Mutations in a minibinder designed against a bacterial histidine kinase

Target sequence: MEPPFPALSGADLDRLGAALLRSAADAIVYSGKDGRIGFWNEGAERLFGFTASEAVGQSLDLIIPERQRARHWEGYDAVMATGESRYGKGDTLSVPALHKDGRRISVEFTIVPVHDENGAMAGMAAVLRDVTARFEEMKALRRQLSGR

Starting binder sequence: MSKYSKEEIREKLEAMVEELARDFPERADLLREQRDAALAVLEAGGSLDEIYDAMFPPFFNNPALQEIFIRGDGLFDEQFQ

A model of the two together, with the target as the first chain:
Amino acid sequence: MEPPFPALSGADLDRLGAALLRSAADAIVYSGKDGRIGFWNEGAERLFGFTASEAVGQSLDLIIPERQRARHWEGYDAVMATGESRYGKGDTLSVPALHKDGRRISVEFTIVPVHDENGAMAGMAAVLRDVTARFEEMKALRRQLSGR
Amino acid sequence: MSKYSKEEIREKLEAMVEELARDFPERADLLREQRDAALAVLEAGGSLDEIYDAMFPPFFNNPALQEIFIRGDGLFDEQFQ
């Protein structure tokens, strides 16, 4: 009796992964140990306005407001040194970010540490989504409920 | 230090907390604790960036607290251009 549904493996799993990374609705960004962008999918192009050719090779400062940069790099460097985040896998954080046109947006994201073939830290991937409209709607709702 | 006096900074911090507390009344105690932390940094002669970091620590996995952070960052940016 064969299993009801065979799992994907090998090249088929790799093809699925590549399709998801490239064409996912969410933004997906990878940066290496030096904090330079190594991968920037179509979702990241839509979210931040930079094309992949503009973003790859640049520092993450490209999308980080100046006031946020010191705190960001302190946390980033700590994760790269220890291999551990101060928050667990799947934890979300919402922060301000910059669009190419200079406007401020709000993003919600999770991070995934990425290890090389020897098990050492290679970089971090982020899965991000735009929550600007959600927070504006929540603000309006809170004021409506308070009678303001 | 910034172009703002300590008294101006204090007034702006108080105004921001009052606005946030009106929209998040269930979090008013937390917001006042954050204000007091920021005021302590101000009195110690800290920079605006240090005051900001004390006022608006990041919050994980809690949408309401994350909304407070995003709102507070925007208010701070408006007040301290």

All structures and binding effects described here were predicted by computation, not measured.

Round 1. Phe60→Trp/Ile70→Val ranked far worse than the starting binder, and no reliable complex was modelled. Phe60, in a loop, had only grazed target Tyr87, whereas Ile70, in helix 4, had packed against target Ser94, Val95 and Phe135. The shorter valine may have underfilled that site.

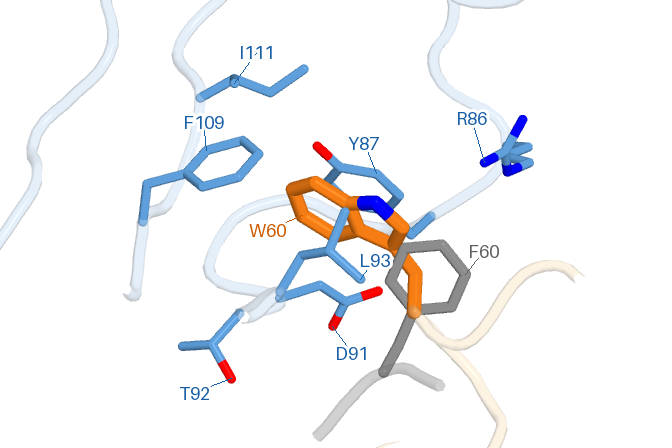
Phe60→Trp, overlaid on the earlier pose near target Tyr87 and Leu93, with the old side chain gray, the new one orange and target residues blue. In every panel, a dashed line is a polar contact in that particular model; the text follows the consensus of the predictions, so the two can differ.

Round 2. Predicted affinity was much lower for Glu67→Ala/Arg71→Tyr, whose placement was uncertain. In helix 4, binder Glu67 had paired with target Arg142 and packed against Phe135 and Met138, which alanine could hardly replicate. Binder Arg71 had rested on target Lys139, near the like-charged Arg143.

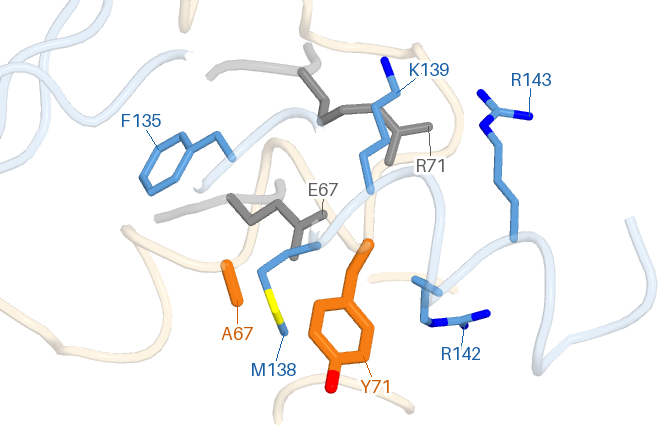
Glu67→Ala/Arg71→Tyr with target Phe135, Met138, Lys139, Arg142 and Arg143.

Round 3. Arg22→His/Phe56→Asn/Phe69→Leu was a far poorer predicted binder, with no dependable pose. Arg22 had lain against target Arg148, Phe56 had made a backbone hydrogen bond to target Arg71, and Phe69 had covered target Pro96. Losing two aromatic rings may have weakened packing.

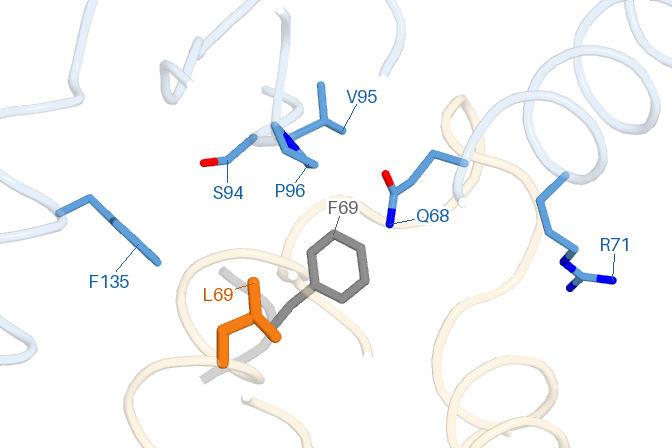
Phe69→Leu with target Ser94, Val95 and Pro96.

Round 4. Asp49→Leu/Asp73→Thr ranked much worse and could not be placed with confidence. Asp49, in helix 3, had formed a salt bridge with target Arg67. Asp73, in helix 4, had engaged target Arg104, Gln68 and Pro96, so its charge was plausibly the greater loss.

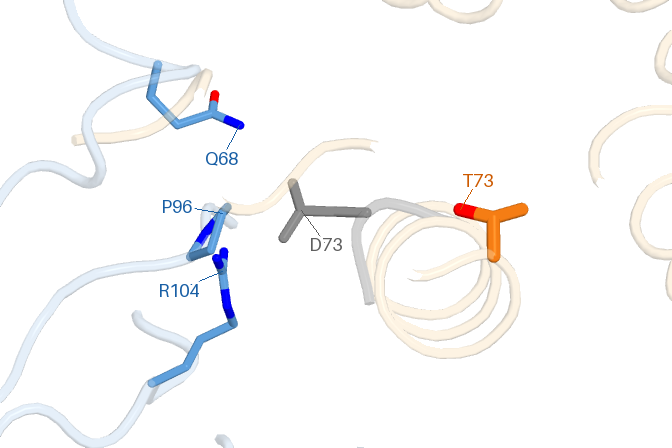
Asp73→Thr, overlaid on the earlier pose, with target Gln68, Pro96 and Arg104.

Round 5. Asp49→Trp/Phe60→Trp/Leu75→Tyr had higher predicted affinity and became the parent sequence. Trp60 packed against target Arg71, where a broad indole could suit the long arginine side chain. Trp49 and Tyr75 made no persistent target contact, and binder Asp73 took over the salt bridge to target Arg67. No mutation could be credited alone, but Trp60's presence here cast suspicion on Val70 in round 1.

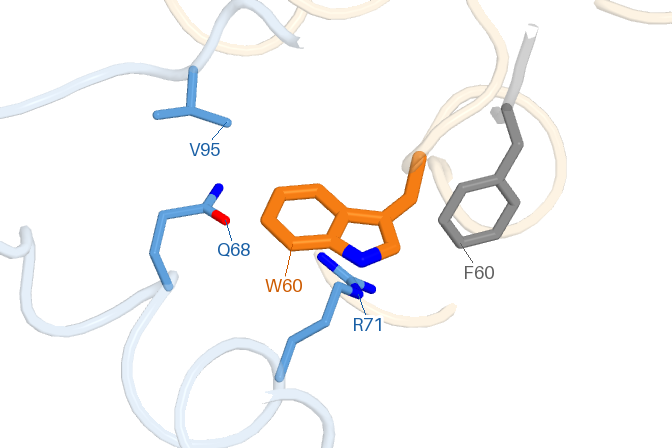
Phe60→Trp, with the old binder overlaid on the new pose, beside target Gln68, Arg71 and Val95.

Round 6. Pro57→Glu/Arg71→Glu ranked better and was carried forward as the parent sequence. Binder Glu71 kept the packing on target Lys139 and replaced like-charge proximity with salt bridges to target Arg142 and Arg143. Glu57, in helix 3, only brushed target Arg71. Charge reversal at binder position 71 was therefore the likelier cause, although it was not tested alone.

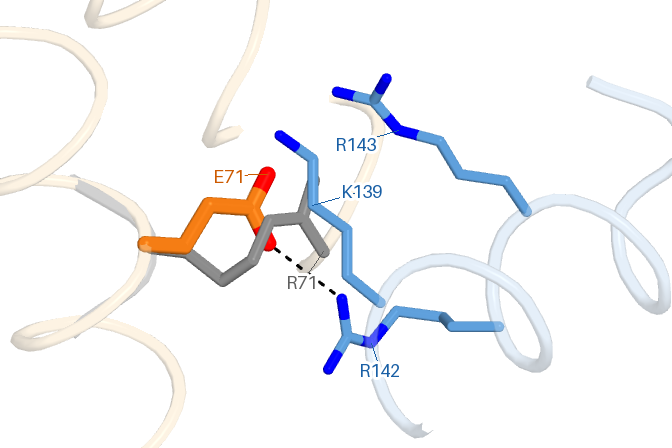
Arg71→Glu with target Lys139, Arg142 and Arg143.

Round 7. With Glu57→Arg/Asn61→Thr, predicted affinity was far lower. Arg57 brought positive charge close to target Arg71. Loop residue Asn61 had packed against target Tyr87 and Leu93, with a backbone hydrogen bond to the former, whereas threonine scarcely reached target Arg86 and Tyr87. The binder shifted, perhaps through both repulsion and looser loop packing.

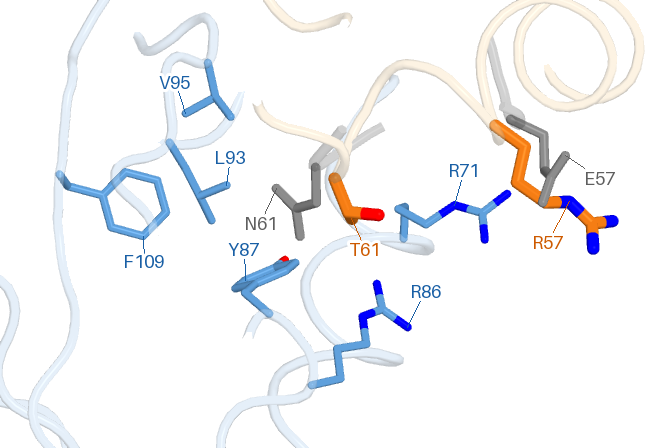
Glu57→Arg/Asn61→Thr with target Arg71, Arg86, Tyr87 and Leu93.

Round 8. Phe24→Ile/Glu67→Met/Glu71→His ranked far below the parent sequence, leaving the binding geometry unresolved. Binder Phe24, Glu67 and Glu71 had all converged on target Arg142. Removing an aromatic contact and two carboxylates probably left that arginine poorly matched.

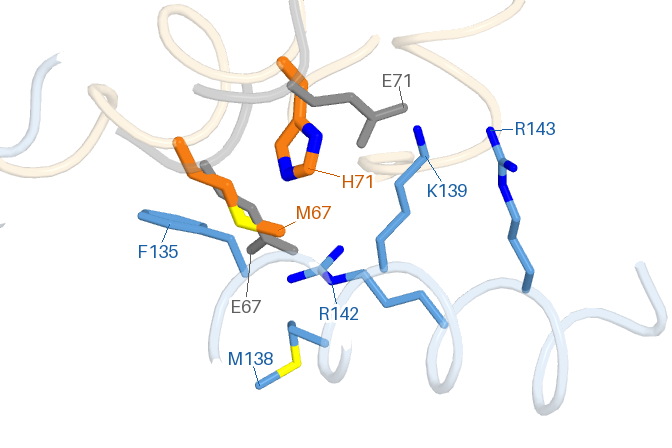
Glu67→Met/Glu71→His with target Phe135, Met138, Arg142 and Arg143.

Round 9. Trp49→Asp/Trp60→Tyr/Asp73→Thr was a poorer predicted binder. In the parent sequence, Trp49 had come to pack against target Glu66 and Arg67, hydrogen-bonding to the former; aspartate instead formed a salt bridge with that arginine. Tyr60 retained target Arg71 but lost Gln68 and His72. Thr73 made only a hydrogen bond to target Arg104, where aspartate had bridged both Arg67 and Arg104. Reduced packing and charge pairing could each have contributed.

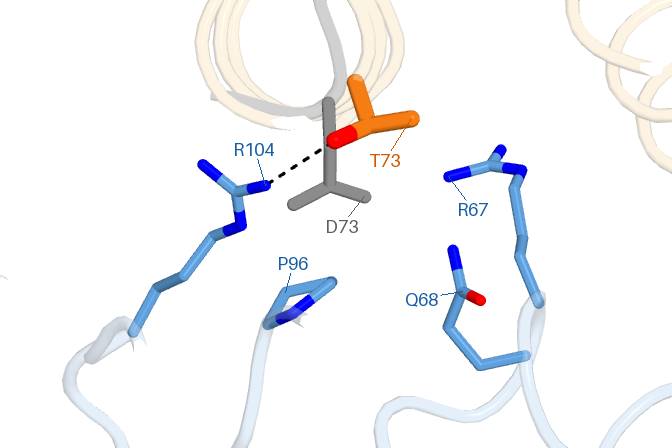
Asp73→Thr with target Arg67, Gln68, Pro96 and Arg104.

Round 10. Predicted affinity was much lower after Glu71→Ser/Gly74→Arg. Binder Ser71 gave up the contacts with target Lys139, Arg142 and Arg143. Gly74, in helix 4, had only skimmed target Arg104, and its replacement formed a salt bridge with target Glu136. This new pair apparently could not offset the lost glutamate.

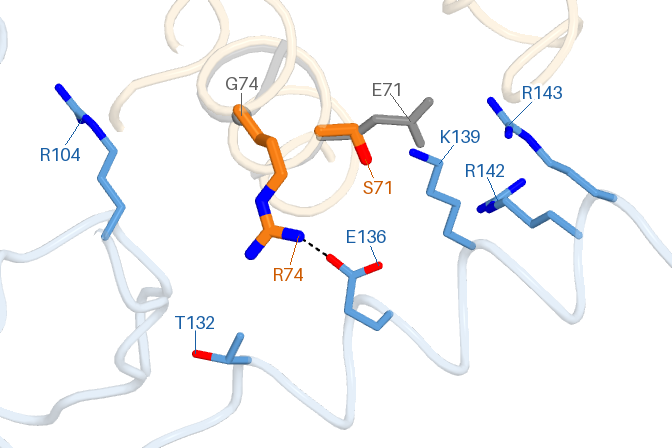
Glu71→Ser/Gly74→Arg with target Glu136, Lys139, Arg142 and Arg143.

Round 11. Gln66→Ser/Glu67→Lys ranked far worse. In helix 4, Ser66 preserved the glutamine's packing and hydrogen bond to the backbone of target Ser94. Binder Lys67 still touched target Phe135 but lost Met138 and the salt bridge to Arg142, suggesting that the charge reversal was mainly responsible.

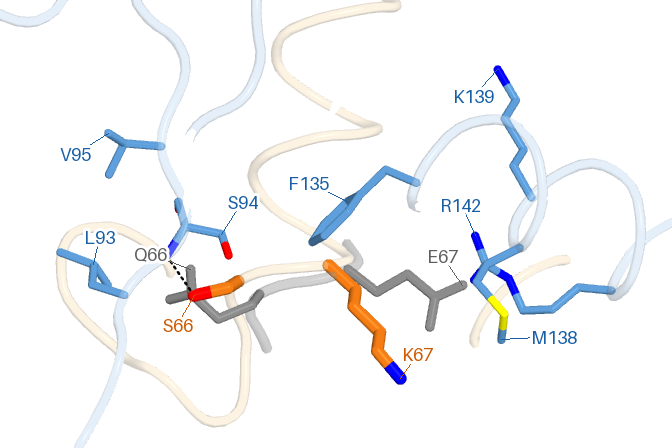
Gln66→Ser/Glu67→Lys with target Ser94, Phe135, Met138 and Arg142.

Round 12. Phe24→Glu/Asp53→Gly/Glu67→His had lower predicted affinity. Binder His67 packed against target Phe135 and Arg142 without a salt bridge, while Glu24, in a loop, exchanged packing on that arginine for one. This may have partly compensated. Gly53 abandoned the salt bridge to target Arg71 and could also have loosened helix 3.

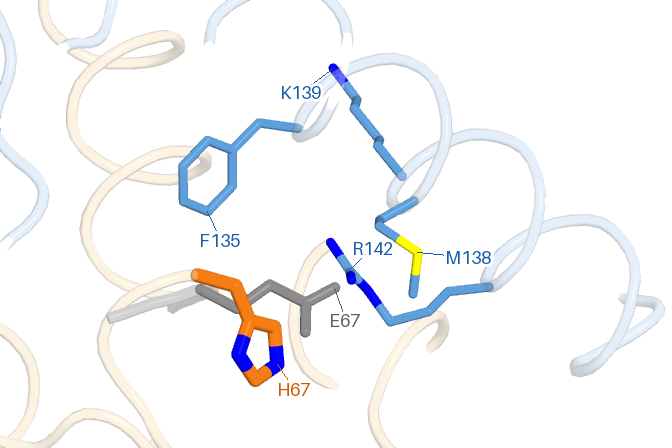
Glu67→His with target Phe135, Met138 and Arg142.

Round 13. Asn61→Trp/Pro63→Asp was a much poorer predicted binder. Trp61 packed against target Arg71 instead of Tyr87 and Leu93. Asp63 lost the proline's contact with target Leu93 and sat near the like-charged Asp91. Added negative charge thus seemed unsuitable along this loop.

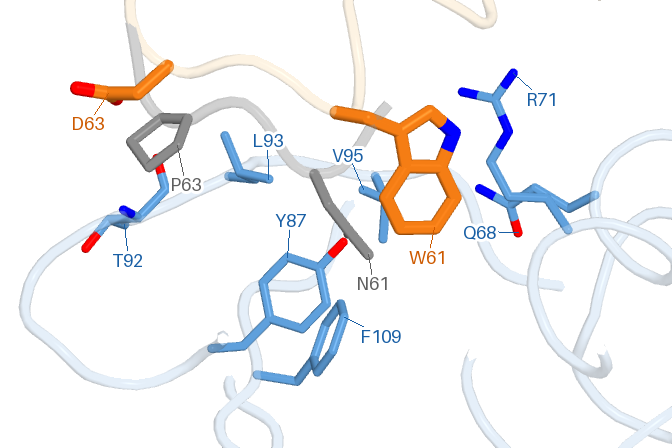
Asn61→Trp/Pro63→Asp with target Arg71, Tyr87 and Leu93.

Round 14. Glu19→Arg/Gln66→Thr/Asp77→Gln ranked far worse. In helix 1, Arg19 replaced salt bridges to target Arg143 and Arg148 with a like-charge contact at Arg143. Thr66 packed against target Ser94 and Phe135 but lacked the backbone hydrogen bond. Gln77, in helix 4, retained target Arg104 but lost the salt bridge to Arg67. Poorer charge matching was a likely contributor.

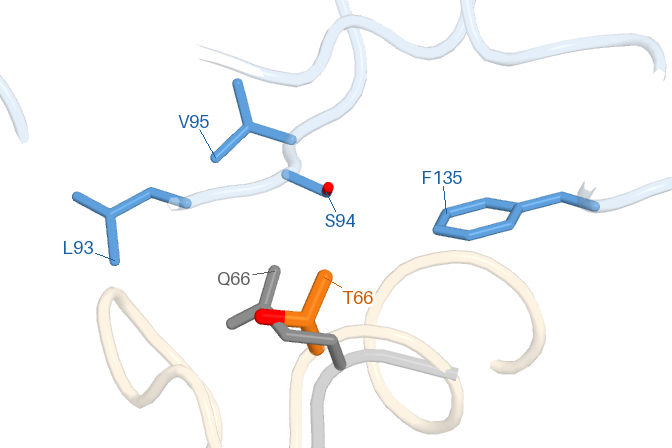
Gln66→Thr with target Leu93, Ser94, Val95 and Phe135.

Round 15. For Tyr52→Phe/Glu67→Lys/Asp73→Leu, predicted affinity was far lower and no trustworthy pose emerged. Tyr52, in helix 3, and Asp73 had both hydrogen-bonded to target Gln68, which neither new side chain could do. The mutations also removed acidic partners of target Arg67, Arg104 and Arg142, probably compounding the loss.

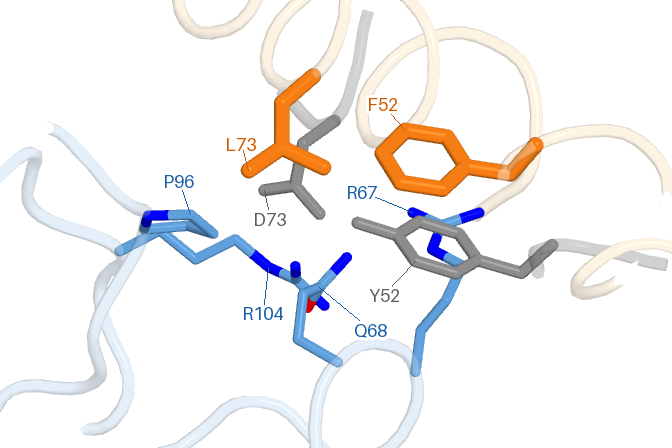
Tyr52→Phe/Asp73→Leu with target Arg67, Gln68, Pro96 and Arg104.

Round 16. Glu67→Gln/Asp77→Asn ranked much worse. Binder Gln67 made only glancing contact with target Met138, and Asn77 had no lasting target contact. Because these amides resemble the acids in shape, the result suggested that charge pairing with target Arg142, Arg67 or both mattered.

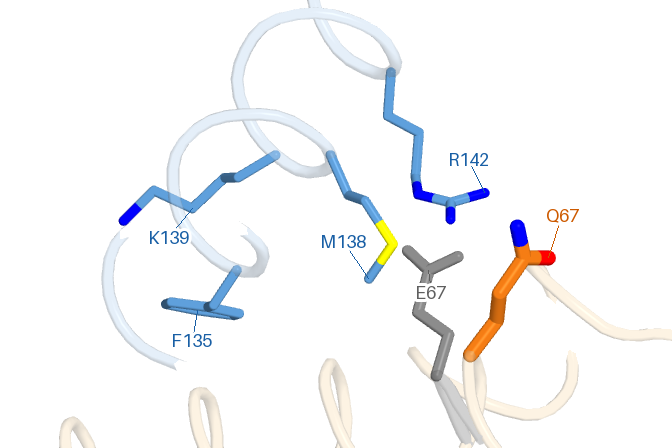
Glu67→Gln with target Phe135, Met138 and Arg142.

The best design overall came from round 6 and carried Asp49→Trp/Pro57→Glu/Phe60→Trp/Arg71→Glu/Leu75→Tyr. It ranked far better than the starting binder, and its interface was modelled with confidence.

Final binder sequence: MSKYSKEEIREKLEAMVEELARDFPERADLLREQRDAALAVLEAGGSLWEIYDAMFEPFWNNPALQEIFIEGDGYFDEQFQ

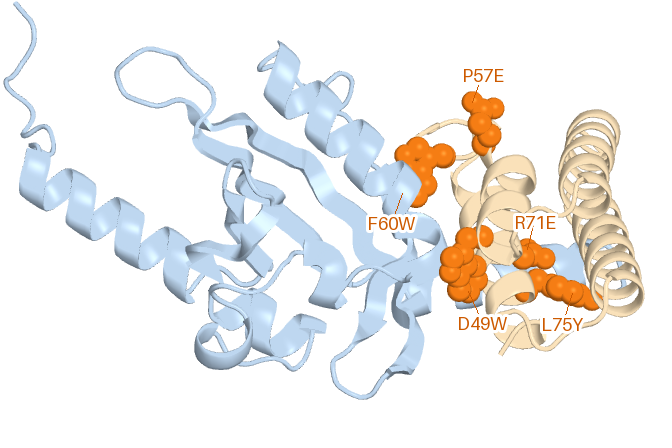
The final complex, with the target pale blue, the binder pale orange and side chains differing from the start as orange spheres.

The predictions favored acidic binder residues facing the target's arginines. Glu19, Asp23, Glu67 and Glu71 served the target's Arg142, Arg143 and Arg148, while Asp53 met target Arg71, and Asp73 and Asp77 lay against target Arg67 and Arg104. Between these charged patches, binder Phe69 and Ile70 supplied hydrophobic packing around target Val95, Pro96 and Phe135. Large aromatics were favored at binder positions 49, 52 and 60, along target Glu66 to His72. Binder Asn61 and Pro63 fitted against target Leu93, and Gln66 hydrogen-bonded to the backbone of target Ser94.

Predicted binding was poorer in variants that neutralized or reversed the charge at binder Glu67, Glu71, Asp73 or Asp77, placed arginine at 19 or 57, shortened Ile70, or put an acid near target Asp91. Since every round combined mutations, these preferences remained inferences, best supported for binder Glu67, whose every replacement appeared in a design that ranked worse.